The binder in this run covers a mostly helical face of the Tfp pilus assembly protein PilF from Mucilaginibacter lappiensis. A helix near the target's N-terminus offers hydrophobic side chains among polar and charged ones, and beside it a short loop leads into another, largely polar helix. The binder has three helices and lays the first two across this surface.

Target sequence: MFNNDSTTNIQNIKNDVESGQYDYNKGTQQMNSRNFPEAEKHFLEALKYKDHLSKETYVNTLVNLGICCVNQEKPDQAKEYWQQAADLGDKDAANNLKVLNERLKHK

Starting binder, 87 residues: SEEEKEAMEELVQFLIEKGEENAKKLKEAKDNASDDDESKEAIEFYASQVREYIEILEKVLPLAKEKGVPDAEEKIKREIEFLKSKL

Modelled complex:
């Protein structure tokens, strides 16, 4: 996972927390401005730091990626993100996935 | 080692600063709240950030114990209790 250099591992935790929080917050800001392609970019960067995000933030990143994808007409990718969030217990993602599947069935 | 101790102290200080910044913002959001969606969203955002740093501090606590940095260990325990009290 990380190298065995304890000083480097500790320094990496700080940097990874900082980077993950930056990208998550930027993704949220861009999504609030309805800039879904830029929001998606930042949420994807935040996912690289999932081991240094809380479970709550990781799940929210997946939910938000699904929202970004639906708003960019990418429903197959949204299904993948929402399925991952639902597998982690998120009930909103499970409902979003159900609603999306019904819409795709009817077009 | 002294390098490990310094890195741990720097990490813990960073986490404390971030946690307390968000706890202050949470209090401000609650103090300034109206009965509208914007106020509710701000409160939930800063509450989630406080919870974020509690969880990160909880993950770092066993590392501070393993490396034998008792000042950092005590600061982490105290900070977790402090942040929880602000929710």
């Amino acid at each position: 996972m990380f190298n065995n250099d304890s000083t480097t591992n500790i320094q990496n935790i700080k940097n990874d927390v900082e980077s993950g929080q930056y990208d998550y917050n930027k993704g949220t800001q861009q999504m609030n401005s309805r800039n879904f392609p830029e929001a998606e970019k930042h949420f994807l960067e935040a996912l690289k730091y999932k081991d240094h995000l809380s479970k709550e933030t990781y799940v929210n990143t997946l939910v938000n990626l699904g929202i970004c994808c639906v708003n960019q007409e990418k429903p197959d990718q949204a299904k993948e993100y929402w399925q991952q969030a639902a597998d982690l217990g998120d009930k909103d993602a499970a409902n979003n996935l159900k609603v999306l599947n019904e819409r795709l069935k009817h077009k | 080692s002294e390098e490990e101790k310094e890195a741990m102290e720097e990490l813990v200080q960073f986490l404390i600063e971030k946690g307390e910044e968000n706890a202050k913002k949470l209090k401000e959001a609650k103090d300034n709240a109206s009965d509208d969606d914007e106020s509710k969203e701000a409160i939930e955002f800063y509450a989630s950030q406080v919870r974020e740093y509690i969880e990160i501090l909880e993950k770092v606590l066993p590392l501070a114990k393993e490396k034998g940095v008792p000042d950092a260990e005590e600061k982490i325990k105290r900070e977790i209790e402090f942040l929880k009290s602000k929710l």

All structures and outcomes here are computed, with effects on binding judged from modelled complexes rather than measured. Each trial mutates the working design, meaning the best binder so far.

What does E3R+E52S do to the starting binder? The variant ranks far higher and becomes the working design. On the binder's second helix, Ser52 keeps the glutamate's hydrogen bonds to target Ser54 and Thr57 but lets go of Gln21. Binder Phe45 now rests against target Thr28, and binder Ser48 bonds to target Glu56 and Asn60. Perhaps the shorter, uncharged side chain lets this helix settle closer. Position 3 only grazes target Thr7, before and after.

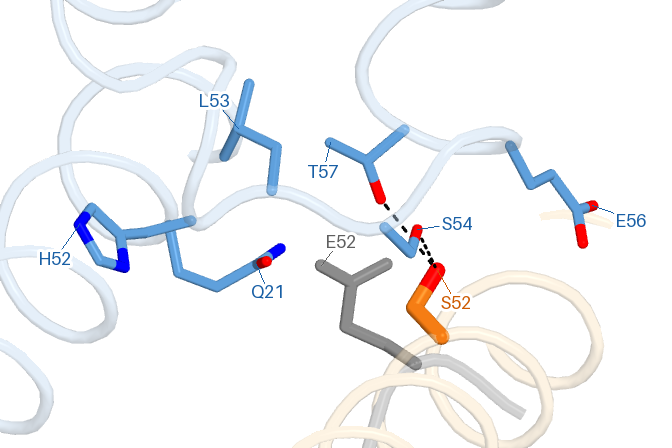
E52S near target Gln21, Ser54 and Thr57, with the old side chain gray, the new one orange and target residues blue. These views use one predicted model apiece and draw its polar contacts as dashes; the discussion ignores those that don't recur across predictions.

How does E10N+F14K+E55S fare? It is predicted to be very damaging, and no reliable complex emerges. Phe14, on the binder's first helix, lay across target Lys14, Val17 and Glu18, so a lysine there trades hydrophobic cover for a charge beside the target's own lysine. That is a plausible cause, although binder Glu55 also had a hold on target Ser54 and Lys55.

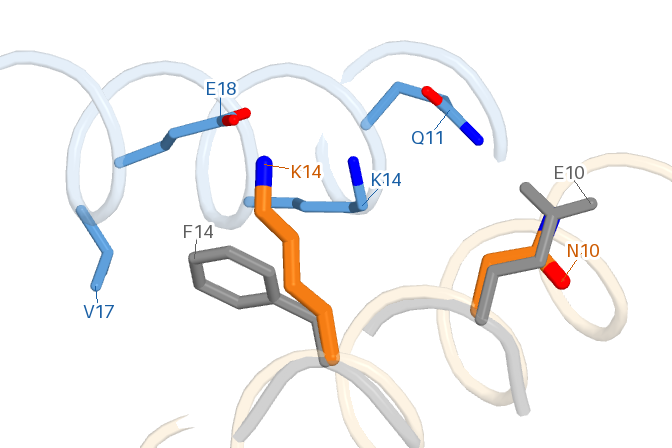
F14K and E10N near target Gln11, Lys14, Val17 and Glu18, overlaid on the earlier pose.

What about E4D+L11K? This pair scores far below the working design, with no dependable placement on the target. Binder Leu11 nestled among target Ile10, Ile13 and Lys14, a greasy spot where burying a charge should be costly. Shortening binder Glu4 may also compromise its hydrogen bond to target Ser6.

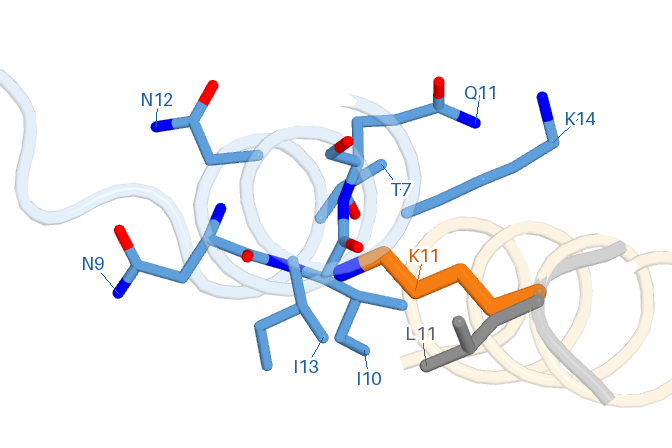
L11K near target Ile10, Ile13 and Lys14, overlaid on the earlier pose.

Where does L11Y+F45Y+R51E land? It ranks much lower, and its binding mode is uncertain. The tyrosines bring hydroxyl groups to the binder's contacts with target Ile10, Ile13 and Thr28. Meanwhile, R51E replaces a salt bridge to target Glu56 with a like charge. Any of these could be responsible.

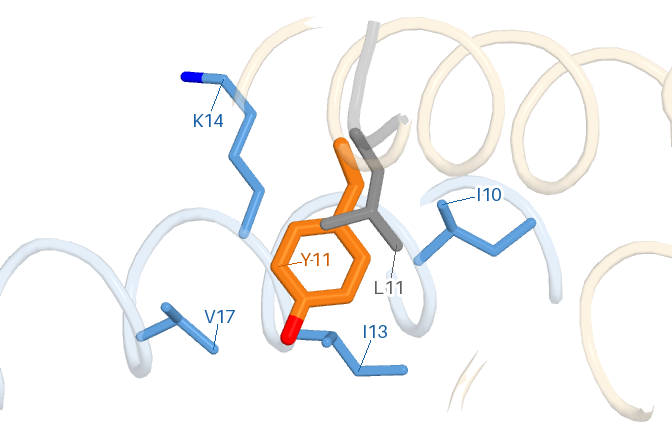
L11Y near target Ile10, Ile13, Lys14 and Val17, overlaid on the earlier pose.

What happens with R51K+I56F+L63F? The combination is predicted to be strongly deleterious. Binder Lys51 touches target Glu56 but no longer forms the arginine's salt bridge. Binder Phe56 reaches beyond target Val17 to His52, Leu53 and Ser54, and binder Phe63 finds target Phe2. Yet binder Leu11 loses target Ile13, suggesting that the added bulk disturbs the existing fit.

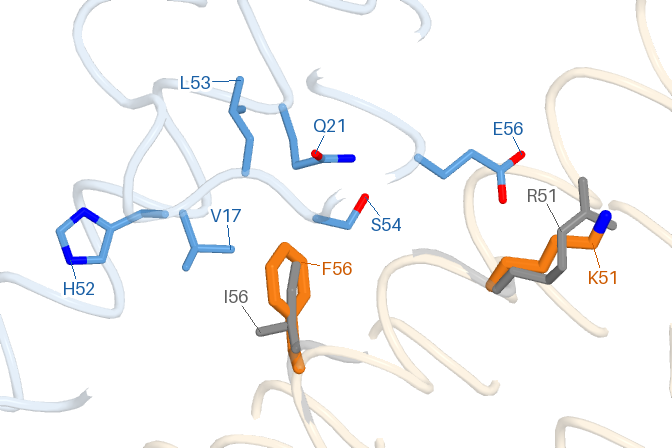
I56F and R51K near target Val17, His52, Leu53, Ser54 and Glu56.

How does E4Q+L15V compare? It scores well below the working design. Binder Gln4 bonds to the backbone of target Asp5, replacing the glutamate's bond to Ser6, and Val15 loses the leucine's light touch on target Val17. Binder Lys67 gains a salt bridge to target Asp5 and contact with Ile10, but binder Glu66 comes near that same aspartate, where repulsion may offset the gain.

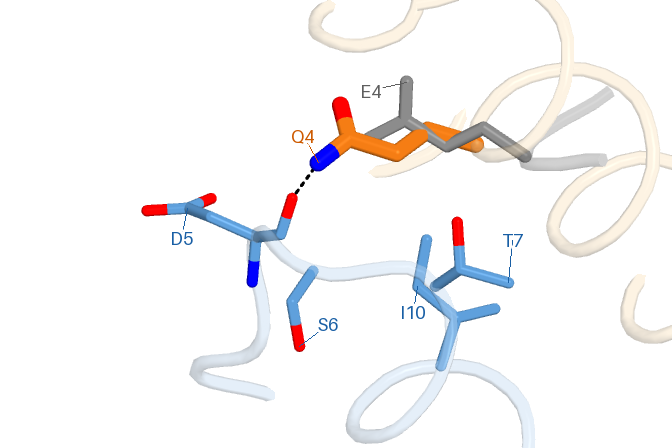
E4Q near target Asp5, Ser6, Thr7 and Ile10.

Does R3E+E73V change anything? It is predicted to be neutral, and the working design stays. Binder position 3 skims target Thr7 with either charge, while position 73, on the third helix, has no lasting contact with the target. Since undoing E3R costs nothing apparent here, E52S probably supplied the first trial's gain.

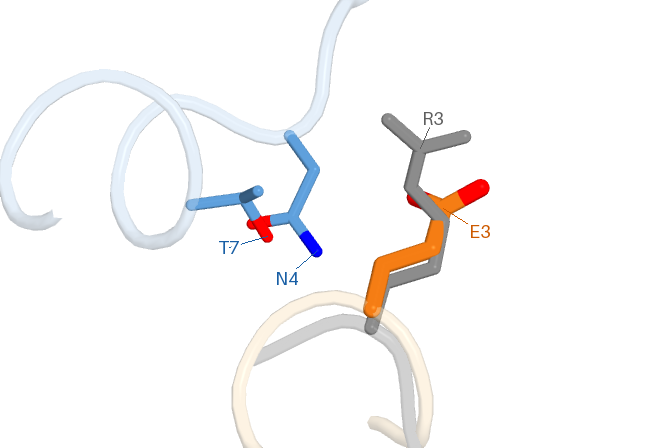
R3E near target Asn4 and Thr7.

What comes of A7K+R51A? The pair is predicted to be very harmful, leaving no trustworthy complex. Binder Ala7 sat against target Ile10, where a long, charged lysine may not fit. Alanine at binder position 51 also cannot form the salt bridge to target Glu56, so both helices have a contact altered.

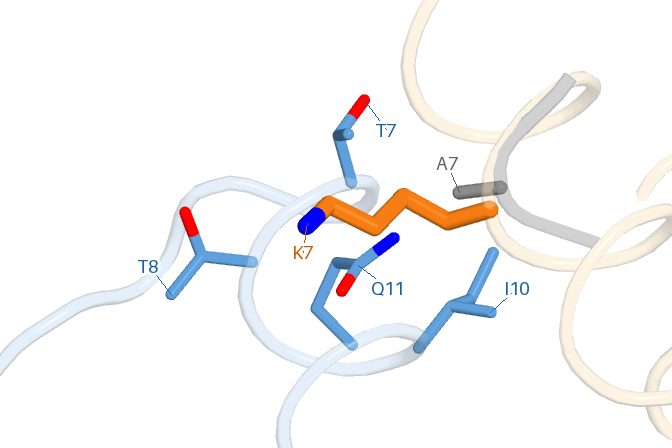
A7K near target Thr7, Ile10 and Gln11, overlaid on the earlier pose.

What is the effect of E4Q+F14L+S48P? The variant ranks far lower and sits differently on the target. Binder Leu14 keeps target Val17 and Glu18 but misses Lys14, and binder Gln4 shifts its hydrogen bonding from target Ser6 to Thr7. Binder Pro48 loses the serine's bonds to target Glu56 and Asn60, and a proline may also distort the second helix.

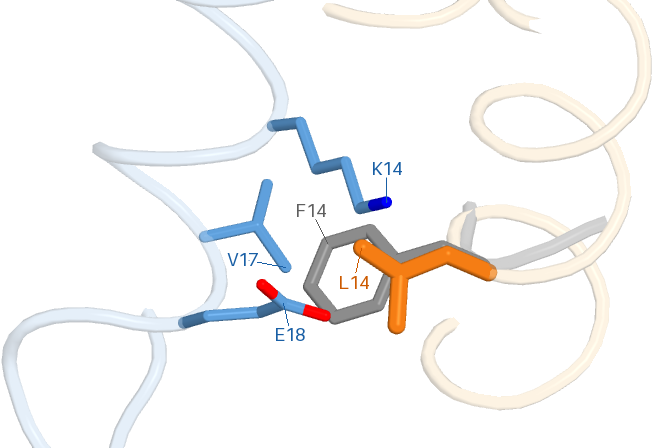
F14L near target Lys14, Val17 and Glu18, with the old binder overlaid on the new pose.

How does E10M+Q49R turn out? It falls far below the working design, and the prediction cannot place it with confidence. Binder Gln49 hydrogen-bonded to target Gln21 and Asn25, an arrangement that a longer, charged arginine may be unable to copy. Binder Glu10 only brushed target Lys14, although methionine does remove a complementary charge.

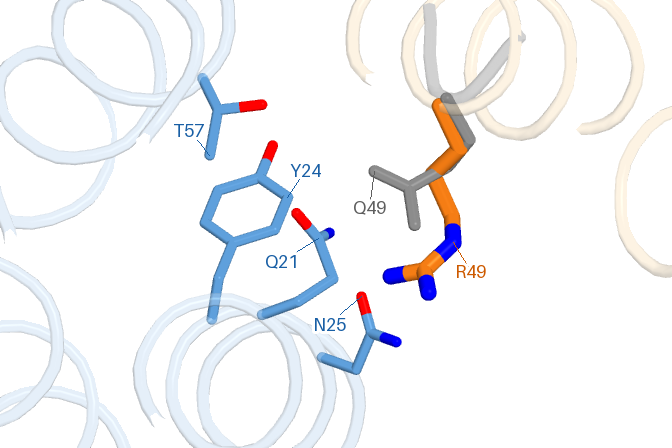
Q49R near target Gln21, Tyr24, Asn25 and Thr57, overlaid on the earlier pose.

And L11Y+E55K? These are predicted to be highly damaging together, with no credible docking. Tyrosine again replaces the binder leucine that fitted against target Ile10 and Ile13. E55K also reverses the charge of a binder residue that touched target Lys55 and bonded to its backbone, so repulsion may contribute.

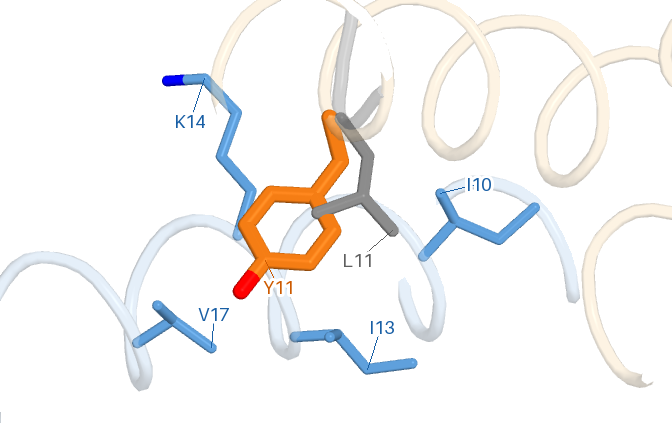
L11Y near target Ile10, Ile13, Lys14 and Val17, overlaid on the earlier pose.

What does I56L+K59R+K67H bring? The set is predicted to be tolerated, ranking about level, and is not carried forward. Binder Leu56 touches target Val17 more lightly than isoleucine did, while binder Arg59 meets target Phe2 and bonds to the backbone of Asp51 and Leu53. Binder His67 exchanges a hydrogen bond to target Ser6 for contact with Ile10, which binder Glu4 now touches too. Gains and losses may simply cancel.

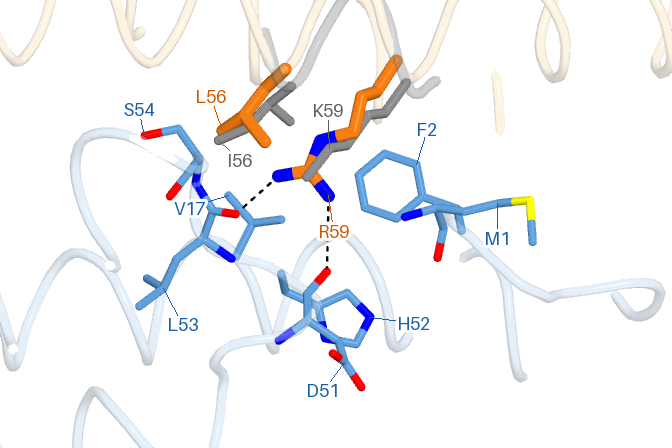
K59R and I56L near target Phe2, Val17, Asp51 and Leu53.

Where does S1A+L11T+L15I rank? Much lower, and without a convincing bound arrangement. Binder Ser1 and Leu15 had only glancing contacts, which directs suspicion to position 11. Threonine is shorter and more polar than leucine and would probably cover target Ile10 and Ile13 poorly.

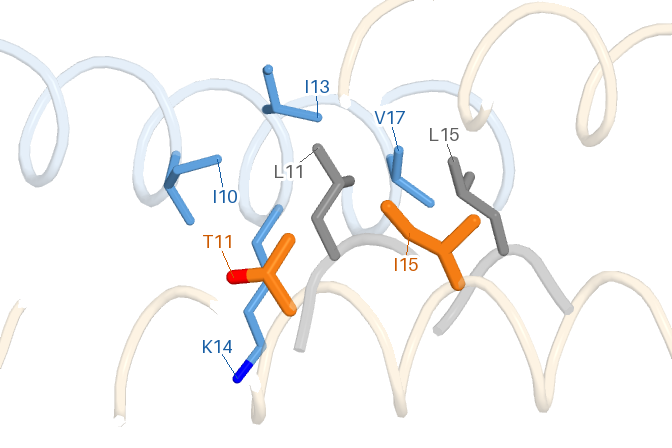
L11T and L15I near target Ile10, Ile13, Lys14 and Val17.

What follows from R3M+Y53I? The pair is predicted to be strongly deleterious. Binder Met3 makes fuller contact with target Thr7, while binder Ile53 loses the tyrosine's faint contacts with target Val17 and Gln21. Such small changes do not explain so large a drop.

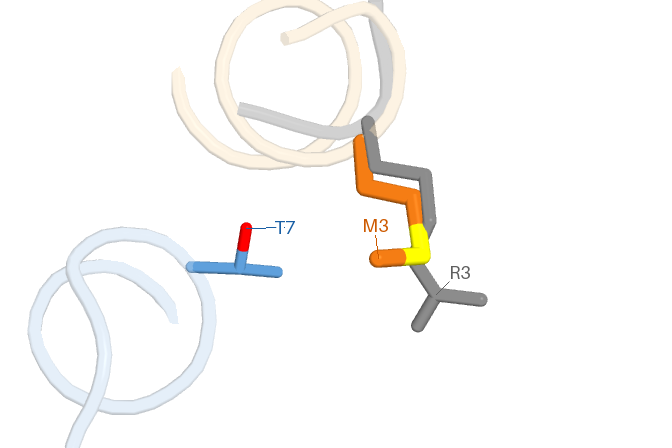
R3M near target Thr7.

How does R3S+F14M+I76L do? It is predicted to be beneficial and becomes the working design. Binder Ser3 hydrogen-bonds to target Thr7, and Met14, flexible and hydrophobic, covers target Lys14, Val17 and Glu18 as phenylalanine did. Binder Glu10 now leans on target Lys14, although binder Glu55 loses some contact with target Lys55. Leu76, on the binder's third helix, stays clear of the interface. No single mutation can be given the credit.

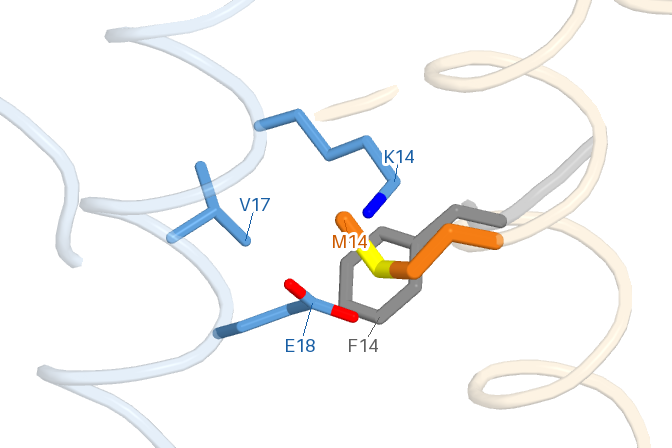
F14M near target Lys14, Val17 and Glu18.

What difference does S3R+E10D make? It scores about the same, so the working design is unchanged. Binder Arg3 gives up the hydrogen bond to target Thr7, while binder Asp10 keeps both the negative charge and the contact with target Lys14. The bond from Ser3 therefore looks dispensable.

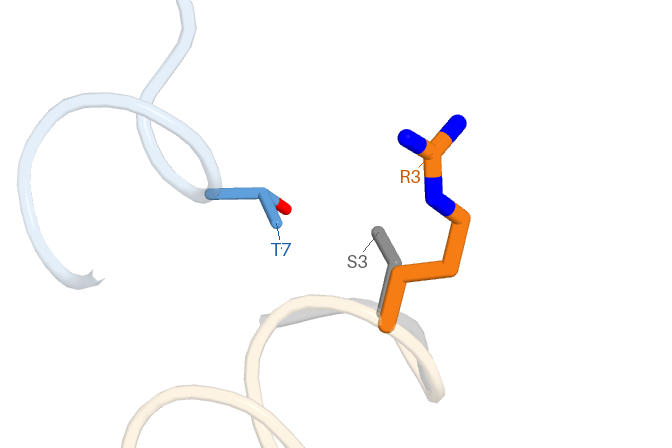
S3R near target Thr7.

What is the result of A7L+L11Y? The variant ranks far lower, and its position on the target is unresolved. Both mutations enlarge binder side chains that met target Ile10, from neighbouring turns of the first helix. Crowding is a reasonable inference, since hydrophobic residues still need room to fit.

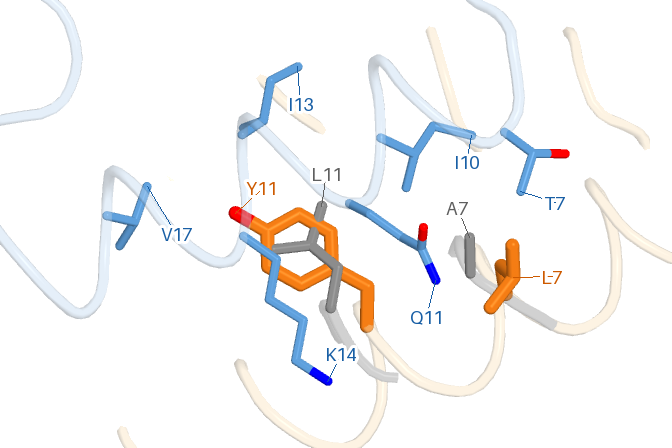
L11Y and A7L near target Ile10, Ile13 and Lys14, overlaid on the earlier pose.

How does S1G+Q49I compare? It is predicted to be very harmful. Isoleucine cannot make the hydrogen bond from binder Gln49 to target Asn25, and it ends up against target Asp51 instead. Binder Ser48 also loses its bond to target Glu56, while Gly1 gives up only a faint touch on target Thr7. As with Q49R, the glutamine's polar contacts may be hard to replace.

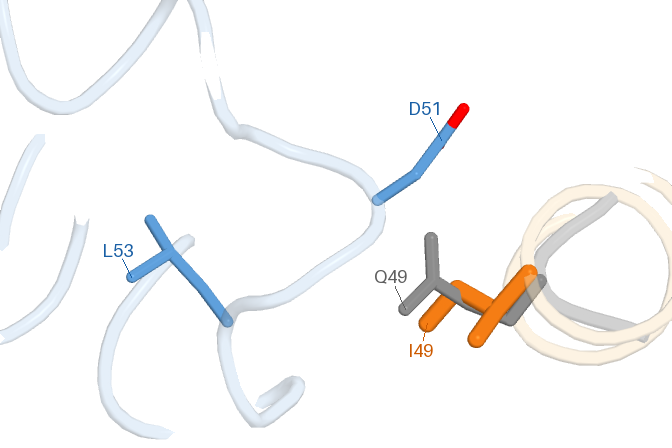
Q49I near target Asp51 and Leu53, with the old binder overlaid on the new pose.

What does L11E+F45W do? It scores far below the working design and adopts a different pose. Binder Glu11 touches target Thr7 and Ile10, having left Ile13 and Lys14, and binder Trp45 lies against target Asn25 instead of Thr28. A carboxylate probably suits the hydrophobic patch poorly, though the larger ring may also displace the binder.

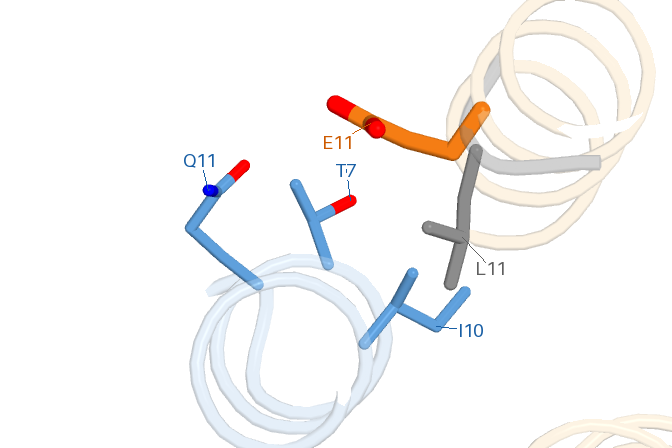
L11E near target Thr7, Ile10 and Gln11, with the old binder overlaid on the new pose.

The best design overall is the one made by R3S+F14M+I76L, which differs from the start by E3S+F14M+E52S+I76L. It ranks far above the starting binder, and its interface is predicted with confidence.

Final binder: SESEKEAMEELVQMLIEKGEENAKKLKEAKDNASDDDESKEAIEFYASQVRSYIEILEKVLPLAKEKGVPDAEEKLKREIEFLKSKL

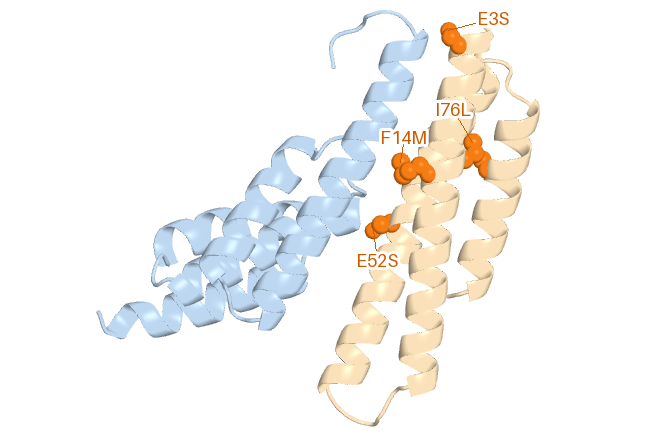
The whole final complex, with the target pale blue, the binder pale orange and side chains that differ from the start as orange spheres.

On the binder's first helix, the predictions favor a closely fitted hydrophobic strip. Small Ala7 joins Met8 and Leu11 against target Ile10, with Leu11 also reaching Ile13 and Lys14. Every variant replacing that leucine ranks far lower, though each carries other mutations. Methionine or phenylalanine at binder position 14 covers target Lys14, Val17 and Glu18. At the edges, the favored designs keep binder Glu4 bonded to target Ser6 and an acidic residue at binder position 10 beside target Lys14.

On the second helix, the predictions favor mainly polar partners. The clearest gain points to a small serine at binder position 52, bonding to target Ser54 and Thr57. Around it, binder Ser48 and Arg51 engage target Glu56, binder Gln49 bonds to target Asn25, and binder Glu55 holds the backbone of target Lys55. Binder Phe45, Tyr53 and Ile56 rest against target Thr28, Gln21 and Val17, respectively.

Binder positions 3, 59 and 67 appear to allow some variation. The changes to avoid, judging from mutations made in combination, are charge or extra bulk at binder positions 7 and 11, lysine at 14, proline in the second helix, and replacement of Gln49 or Arg51.